The starting design was a 126-residue nanobody (VHH) set against an Smr domain-containing protein from Chloroflexota, possibly a single domain of it. It sat mainly on the target's helices and a neighbouring loop.

Target sequence: MYDNGRGQADELRLRHLTVDEALPLLDRFLHDAYVDGLTHARIIHGKGTGTLRETVRRELKKHPLVKSFRPGQNREGGEGVTVVEFTES

Starting nanobody: EVQLVESGGGLVQPGGSLRLSCAASGFDISTTYMIWVRQAPGKGLEWVATISPIFGQPYYVDSVKGRFTISRDNAKKSLYLQMNSLRAEDTAVYYCARVDAEEPAGPQTNDNKQYRGQGTLVTVSS

Predicted starting complex, target first:
């Protein structure tokens, strides 16, 4: 019934950011999403040259709250998106 | 072999402060996500704080924000939790932890697939 105004966004938009701008945002987003109880989230990095996409996925491989990740399917935004599954609580 | 040893717990009055320490060995603390979790009497484990290797960014559960500070000293291979404005609900055994990248684990899980020390007891009582 009532929304208490907490951030409940399950997506992070990183398009057009440099790697140095994107990594701190990704780090904060993953922790916030996990604390909010999300099981899945979407990282929108775009295709571009692939640099941001590859950087995001490299970070996801080593993140303690991430169980797995995969490219988005067509309904999820395709290769410009990575879908993250968080570890169980 | 990974070893984590917590210390610094004790009995304090509400509003008091304590600084917990965690001595780490067997891995590089500066490149690893490090976590504090706690277990209150009769309850499961609760994630409290994380320090990320990305610029040393700290993260906290909402109930401790503004009161607790996680930090590390890479030269001393130590992780710290400064706890200020302590409340009765902060009473718990506190553990430092790291999560093996190959294990499915999270800081709020009752699953013990993380490296943890023996813990240090913090009692906040008037």
């Amino acid at each position: 019934m009532y929304d208490n105004g907490r951030g409940q966004a399950d997506e992070l938009r990183l398009r057009h950011l440099t790697v140095d701008e994107a990594l701190p945002l990704l780090d904060r987003f993953l922790h916030d999403a996990y604390v909010d109880g999300l099981t899945h989230a979407r990282i929108i990095h775009g295709k571009g040259t692939g640099t941001l996409r590859e950087t995001v996925r490299r970070e996801l491989k080593k993140h303690p709250l991430v169980k797995s990740f995969r490219p988005g399917q067509n309904r999820e935004g395709g290769e410009g998106v990575t879908v993250v599954e968080f570890t169980e609580s | 072999e990974v070893q984590l040893v917590e210390s610094g717990g004790g009995l304090v009055q509400p509003g008091g402060s304590l600084r917990l320490s965690c001595a780490a060995s067997g891995f590089d603390i500066s490149t690893t996500y490090m976590i504090w979790v706690r277990q209150a009497p009769g309850k499961g484990l609760e994630w409290v704080a994380t320090i990320s290797p990305i610029f040393g960014q700290p993260y906290y559960v909402d109930s401790v924000k503004g009161r607790f500070t996680i930090s590390r000293d890479n030269a001393k291979k130590s992780l710290y939790l400064q706890m200020n404005s302590l409340r009765a609900e902060d009473t718990a055994v506190y553990y430092c932890a790291r999560v093996d990248a190959e294990e499915p684990a999270g800081p709020q899980t009752n699953d013990n697939k993380q490296y943890r020390g023996q813990g240090t007891l913090v009692t906040v009582s008037s």

Residues are numbered sequentially along each chain, not by an antibody scheme. In the binder's CDR2, Ser52 and Tyr59 hydrogen-bonded to the target's Asp27, Thr50 rested on the target's His31, and Ile54 and Phe55 covered the target's Pro24. Tyr33 of CDR1 reached from the target's Asp27 and Glu59 to its loop at Pro64, which Val99 of CDR3 also touched. Framework Trp47 lay against the target's Val35.

All structures and binding effects here were computed, not measured, and reflect a prediction model's judgement of the interface. Each mutant was made from, and compared with, the best design up to that point, called the parent.

T50Q, in CDR2, lowered computed binding. Threonine had rested against the target's His31, and with glutamine the nanobody could not be placed reliably. The longer side chain may not have fitted beside the histidine.

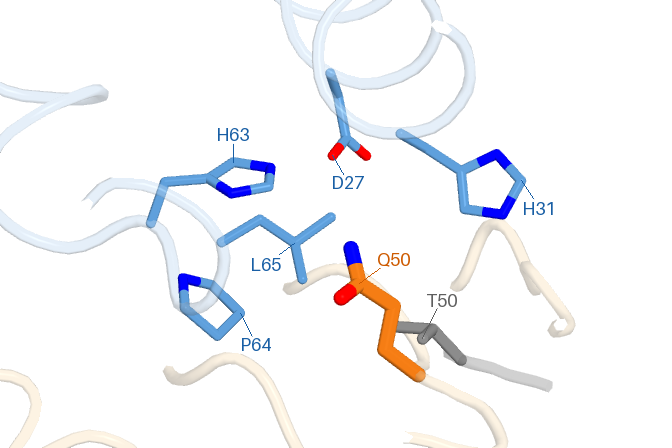
T50Q near the target's Asp27, His31 and Pro64, with the old side chain in gray, the new one in orange and target residues in blue. Dashes in these pictures mark polar contacts in a single prediction; the text follows the consensus of the predictions, so the two can differ.

With Y33W, in CDR1, predicted affinity fell sharply. Tyrosine had hydrogen-bonded to the target's Asp27 and Glu59 while lying against its Lys62, His63 and Pro64. The mutant had no dependable pose. Tryptophan is aromatic too, but its wider ring and lack of a hydroxyl probably suited this spot poorly.

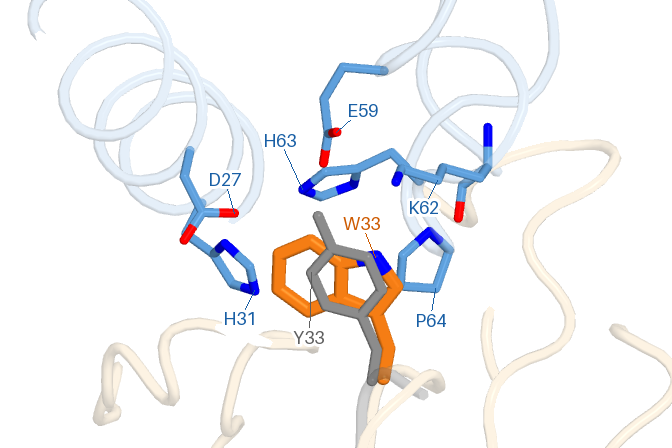
Y33W laid onto the parent's pose, among the target's Asp27, Glu59, Lys62, His63 and Pro64.

The CDR2 swap Y59V was predicted to diminish binding. The binder's tyrosine had stretched along the target's Asp27, Arg28 and His31, hydrogen-bonding to Asp27 and the backbone of Arg28. The mutant's placement was uncertain, but valine presumably lacked the reach to cover that stretch of helix.

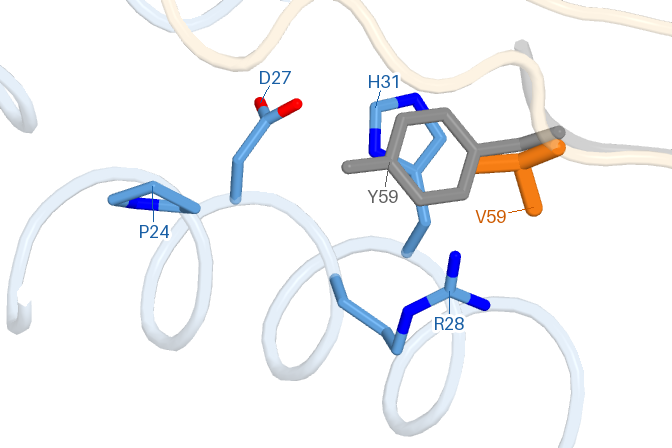
Y59V laid onto the parent's pose, beside the target's Asp27, Arg28 and His31.

G106P, in CDR3, ranked about level with the parent and was not kept. Neither glycine nor proline made a lasting contact with the target. Proline restricts a loop's backbone, but neither that nor a new contact between the binder's Trp47 and the target's Leu65 brought an evident benefit.

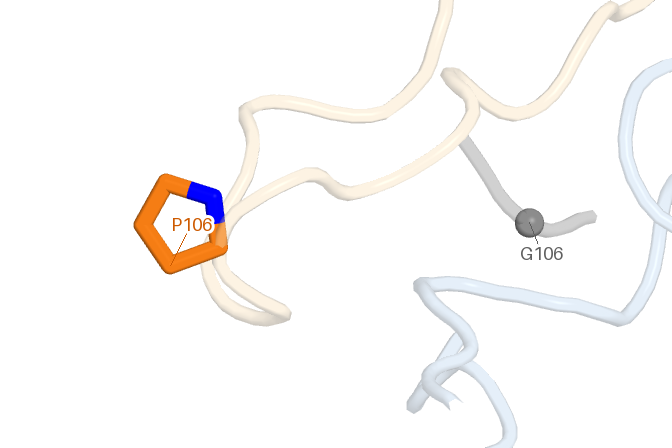
G106P with the parent laid onto the mutant's pose and no target residue near enough to draw.

D111E, in CDR3, raised predicted affinity, and this mutant became the parent. Aspartate had no consistent partner, whereas glutamate, one carbon longer, just grazed the target's Lys67. Elsewhere, the binder's Trp47 met the target's Leu65, its Thr50 hydrogen-bonded to the target's His31, and its Pro104 reached the target's Lys61. Bringing an acid nearer the lysine may have helped the interface settle, though so faint a contact is only a partial explanation.

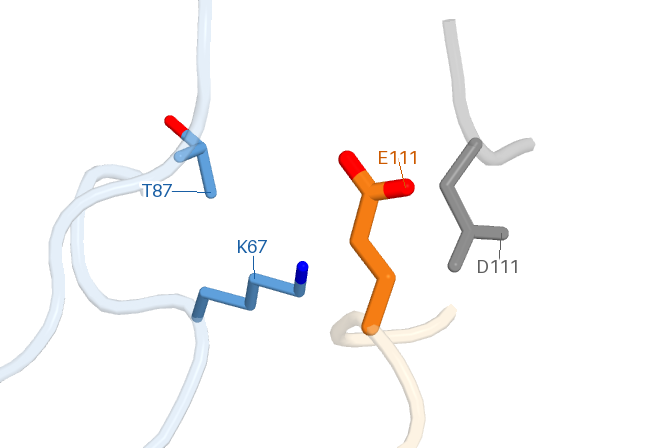
D111E near the target's Lys67 and Thr87, with the earlier binder laid onto the new pose.

Y33D sent computed binding far down. The tyrosine had bridged the target's Asp27 and Glu59 and covered its Lys62 to Pro64, and no trustworthy arrangement emerged with aspartate. The swap removed the ring and would have put a negative charge near two target acids, which likely repelled it.

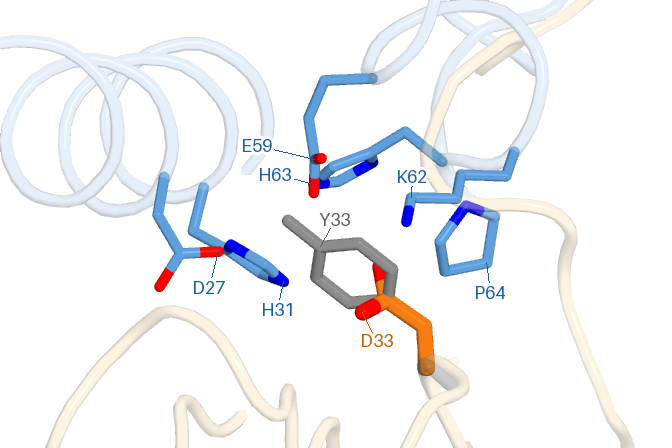
Y33D laid onto the parent's pose, with the target's Asp27, Glu59 and Lys62 to Pro64.

Y33W, now made in the parent carrying Glu111, again ranked far lower. Tyrosine's hydrogen bonds to the target's Asp27 and Glu59 gave way to an unresolved binding mode. The gain in CDR3 evidently had not made room for a larger ring in CDR1.

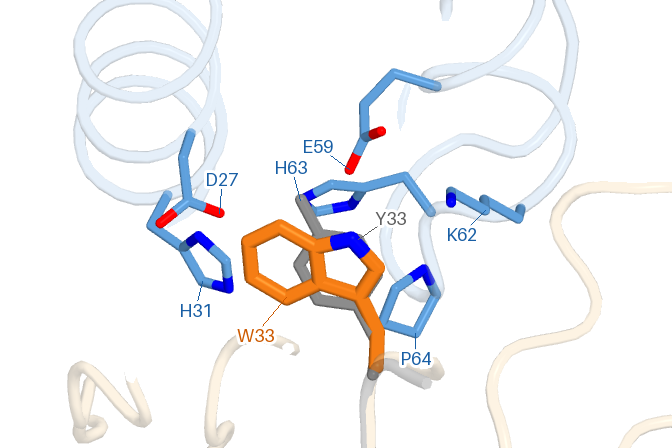
Y33W laid onto the pose of the Glu111 parent, near the target's Asp27, Glu59, His63 and Pro64.

With I35V, in CDR1, computed binding went up, and the swap was carried forward. Isoleucine and valine both sat against the target's Pro64. The backbone of the binder's Leu45 gained a hydrogen bond to the target's Ser89, and the binder's Ala105 met the target's Lys61. Trimming one carbon may have eased the fit around the proline, although the unchanged local contact does not show this.

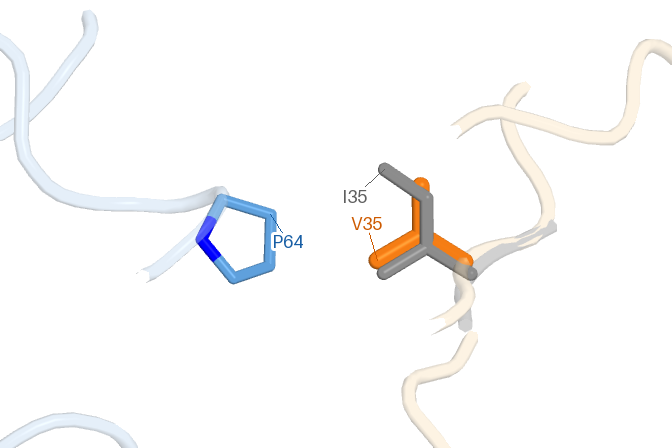
I35V next to the target's Pro64.

The CDR3 swap E111W was predicted to diminish binding severely. In this parent, glutamate lay against the target's Lys67, while the tryptophan mutant could not be positioned with confidence. Taken with the aspartate result, this suggested that the site suited a flexible acid long enough to reach the lysine, and that size alone was no help.

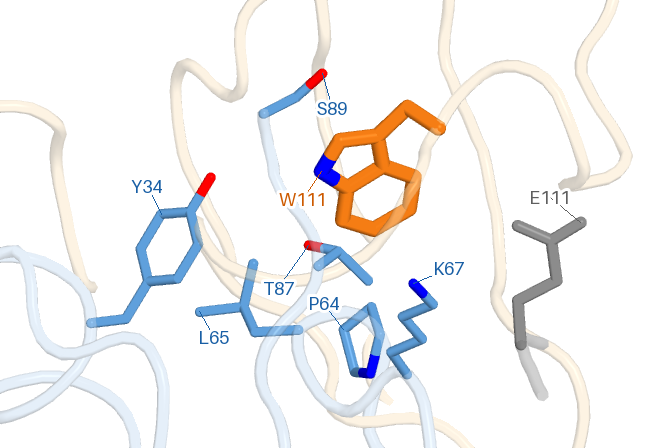
E111W laid onto the parent's pose, near the target's Tyr34, Leu65, Lys67 and Thr87.

I54W, in CDR2, was predicted to boost binding and joined the parent. Isoleucine had touched the target's Leu23, Pro24 and Asp27. Tryptophan kept those contacts and extended to the target's Glu59, forming a hydrogen bond there. The broad ring probably covered this helical patch more fully. Other binder residues shifted too: Tyr33 traded its hydrogen bond to the target's Asp27 for close contact with that residue and Glu59, Pro107 met the target's Pro71, and Ala105 let go of the target's Lys61.

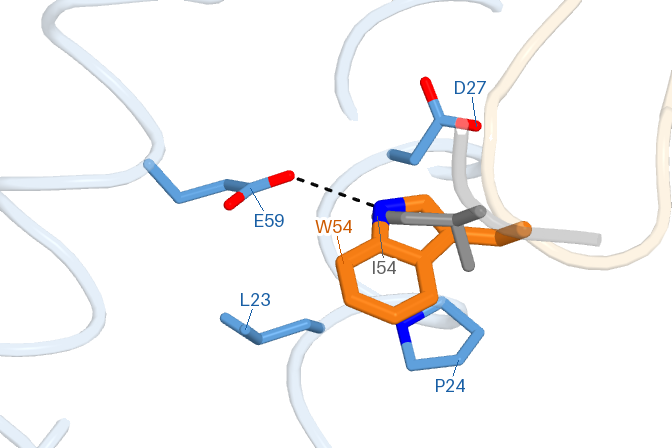
I54W against the target's Leu23, Pro24, Asp27 and Glu59.

W54F left predicted affinity essentially unchanged, so tryptophan stayed. Phenylalanine covered the same target residues without the hydrogen bond to Glu59, and the binder's Pro107 came off the target's Pro71. An aromatic face therefore seemed to matter more here than the hydrogen bond.

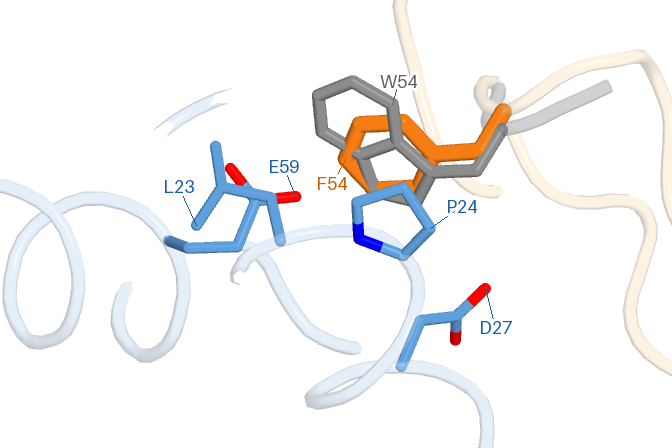
W54F beside the target's Leu23, Pro24, Asp27 and Glu59.

When T50Q was repeated in the current parent, computed binding went down steeply. Threonine had both touched and hydrogen-bonded to the target's His31, but glutamine lay against the target's Pro64 instead. The binder's Trp47 lost the target's Tyr34 and Val35, and its Trp54 lost the hydrogen bond to the target's Glu59. The longer side chain appeared to unsettle its neighbours as well as giving up the histidine.

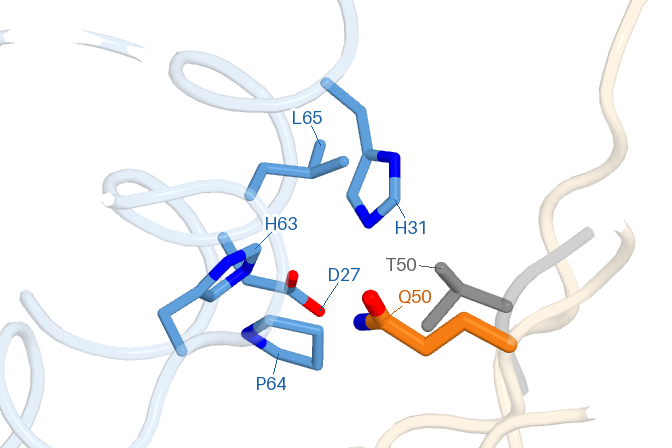
T50Q among the target's Asp27, His31, His63, Pro64 and Leu65.

V99W, in CDR3, ranked far below the parent. Valine had fitted against the target's Lys62 and Pro64, and tryptophan retained only Pro64. The binder's Tyr59 gained a hydrogen bond to the backbone of the target's Arg28, while its Pro107 left the target's Pro71. The large ring may have crowded the target's loop, though these modest contact changes do not account for the size of the drop.

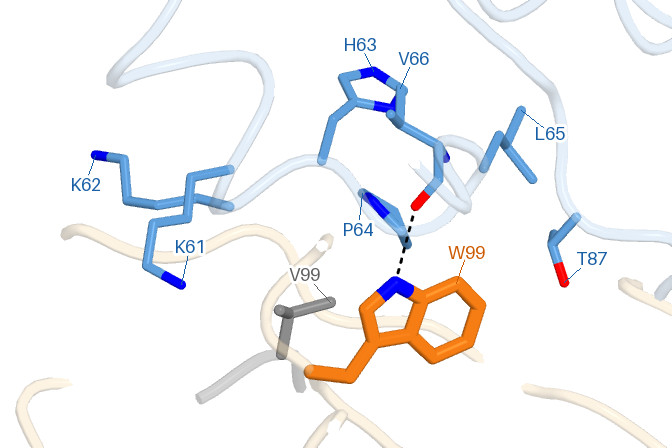
V99W alongside the target's stretch from Lys61 to Val66.

W54K, in CDR2, brought a large fall in predicted affinity. Where tryptophan had spanned the target's Leu23, Pro24, Asp27 and Glu59, lysine held no stable contact. A positive charge might look attractive near two acids, but this patch seemed to reward hydrophobic coverage, supplied in part by isoleucine and better by either aromatic ring.

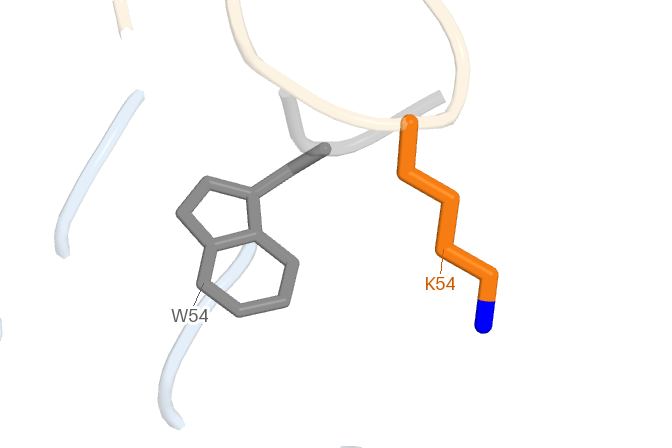
W54K with the parent laid onto the mutant's pose and no target residue within drawing range.

Y59N, in CDR2, greatly reduced computed binding. Tyrosine had lain across the target's Asp27, Arg28 and His31, whereas asparagine reached only His31. The binder's Pro107 also parted from the target's Pro71. As with valine, a short side chain apparently could not replace the ring's coverage of the helix.

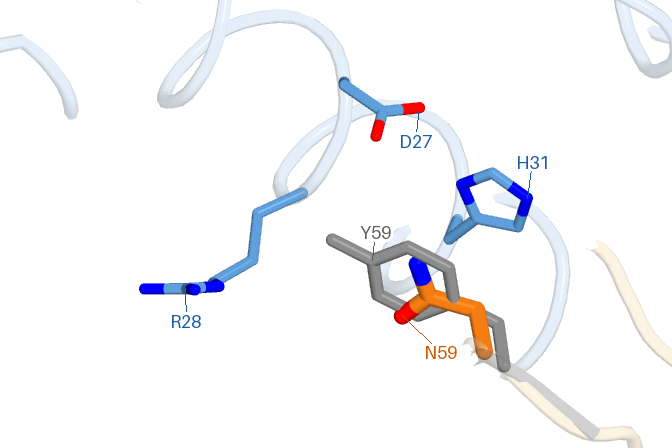
Y59N beside the target's Asp27, Arg28 and His31.

The CDR2 mutant T50W ranked much lower than the parent. Threonine's hydrogen bond and snug contact with the target's His31 were replaced by no clear binding geometry. Together with both glutamine mutants, this pointed to a tight space suited to a small side chain.

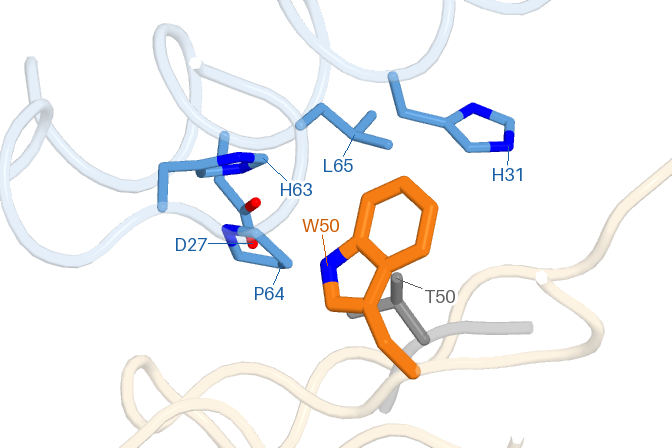
T50W near the target's Asp27, His31, His63 and Pro64.

With Q108V, in CDR3, computed binding held about steady, and the parent was retained. Glutamine had only brushed the target's Lys61, Ser68 and Phe69. Valine settled against Phe69, while the binder's Pro107 lost the target's Pro71. The new hydrophobic contact was perhaps too small to matter.

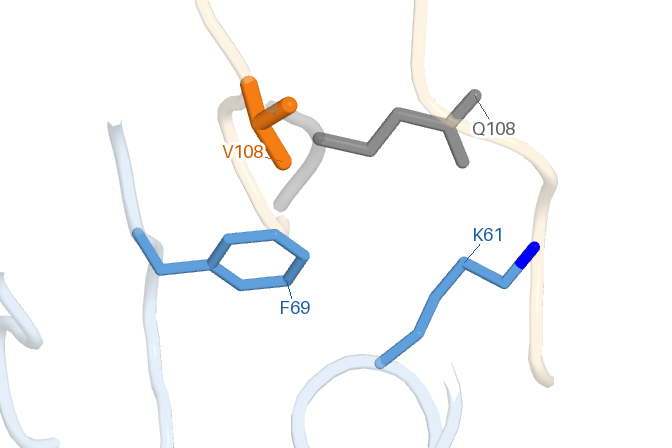
Q108V near the target's Lys61 and Phe69.

S52M, in CDR2, made predicted affinity fall a long way. Serine had hydrogen-bonded to the target's Asp27, and the methionine mutant found no convincing placement. Methionine is larger and has no hydroxyl to offer the acid, and either difference could have been responsible.

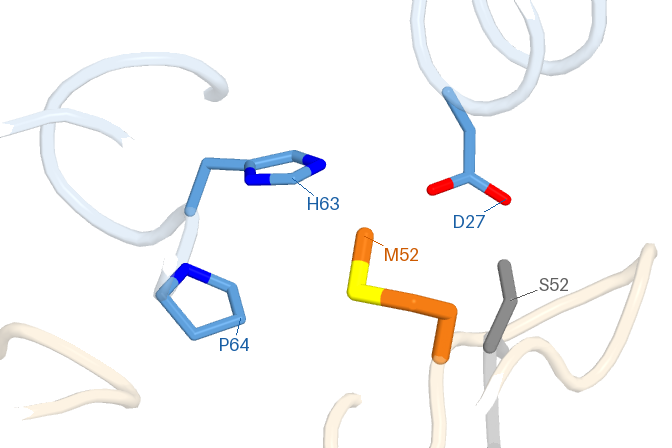
S52M with the target's Asp27, His63 and Pro64.

S52D was predicted to diminish binding heavily. Serine's bond to the target's Asp27 again gave way to a poorly defined complex. Aspartate is much closer to serine in size, but it cannot normally donate that hydrogen bond and would face a like charge. Both swaps were consistent with a need for a small donor here.

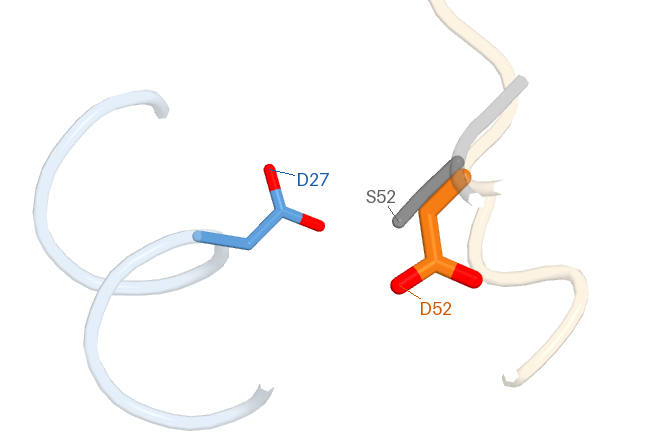
S52D laid onto the parent's pose, next to the target's Asp27.

The best design overall was I35V/I54W/D111E, which ranked far higher than the start and had a confidently predicted interface.

Final nanobody: EVQLVESGGGLVQPGGSLRLSCAASGFDISTTYMVWVRQAPGKGLEWVATISPWFGQPYYVDSVKGRFTISRDNAKKSLYLQMNSLRAEDTAVYYCARVDAEEPAGPQTNENKQYRGQGTLVTVSS

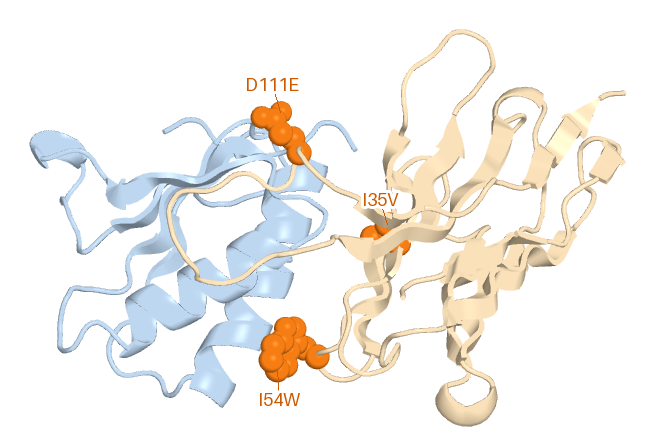
The whole final complex, with the target in pale blue, the binder in pale orange and the I35V/I54W/D111E side chains as orange spheres.

The predictions favored a binder that covered the target's helical surface around Asp27, His31 and Glu59 with aromatic rings and small hydroxyl side chains. On the binder, that meant tyrosine at 33 and 59, tryptophan or phenylalanine at 54, serine at 52 to bond with the target's Asp27, and threonine at 50 to bond with the target's His31. Against the target's Pro64, compact valines ranked best among the residues tried at binder positions 35 and 99. Opposite the target's Lys67, glutamate was preferred at binder position 111. The swaps tried at 106 and 108 in CDR3 made little difference.

The predictions disfavored extra bulk at binder positions 33, 50, 52 and 99, tryptophan at 111, short side chains at 59, and lysine at 54. They also weighed heavily against aspartate at 33 or 52, where the target already presented acids and a hydroxyl group appeared to be the better partner.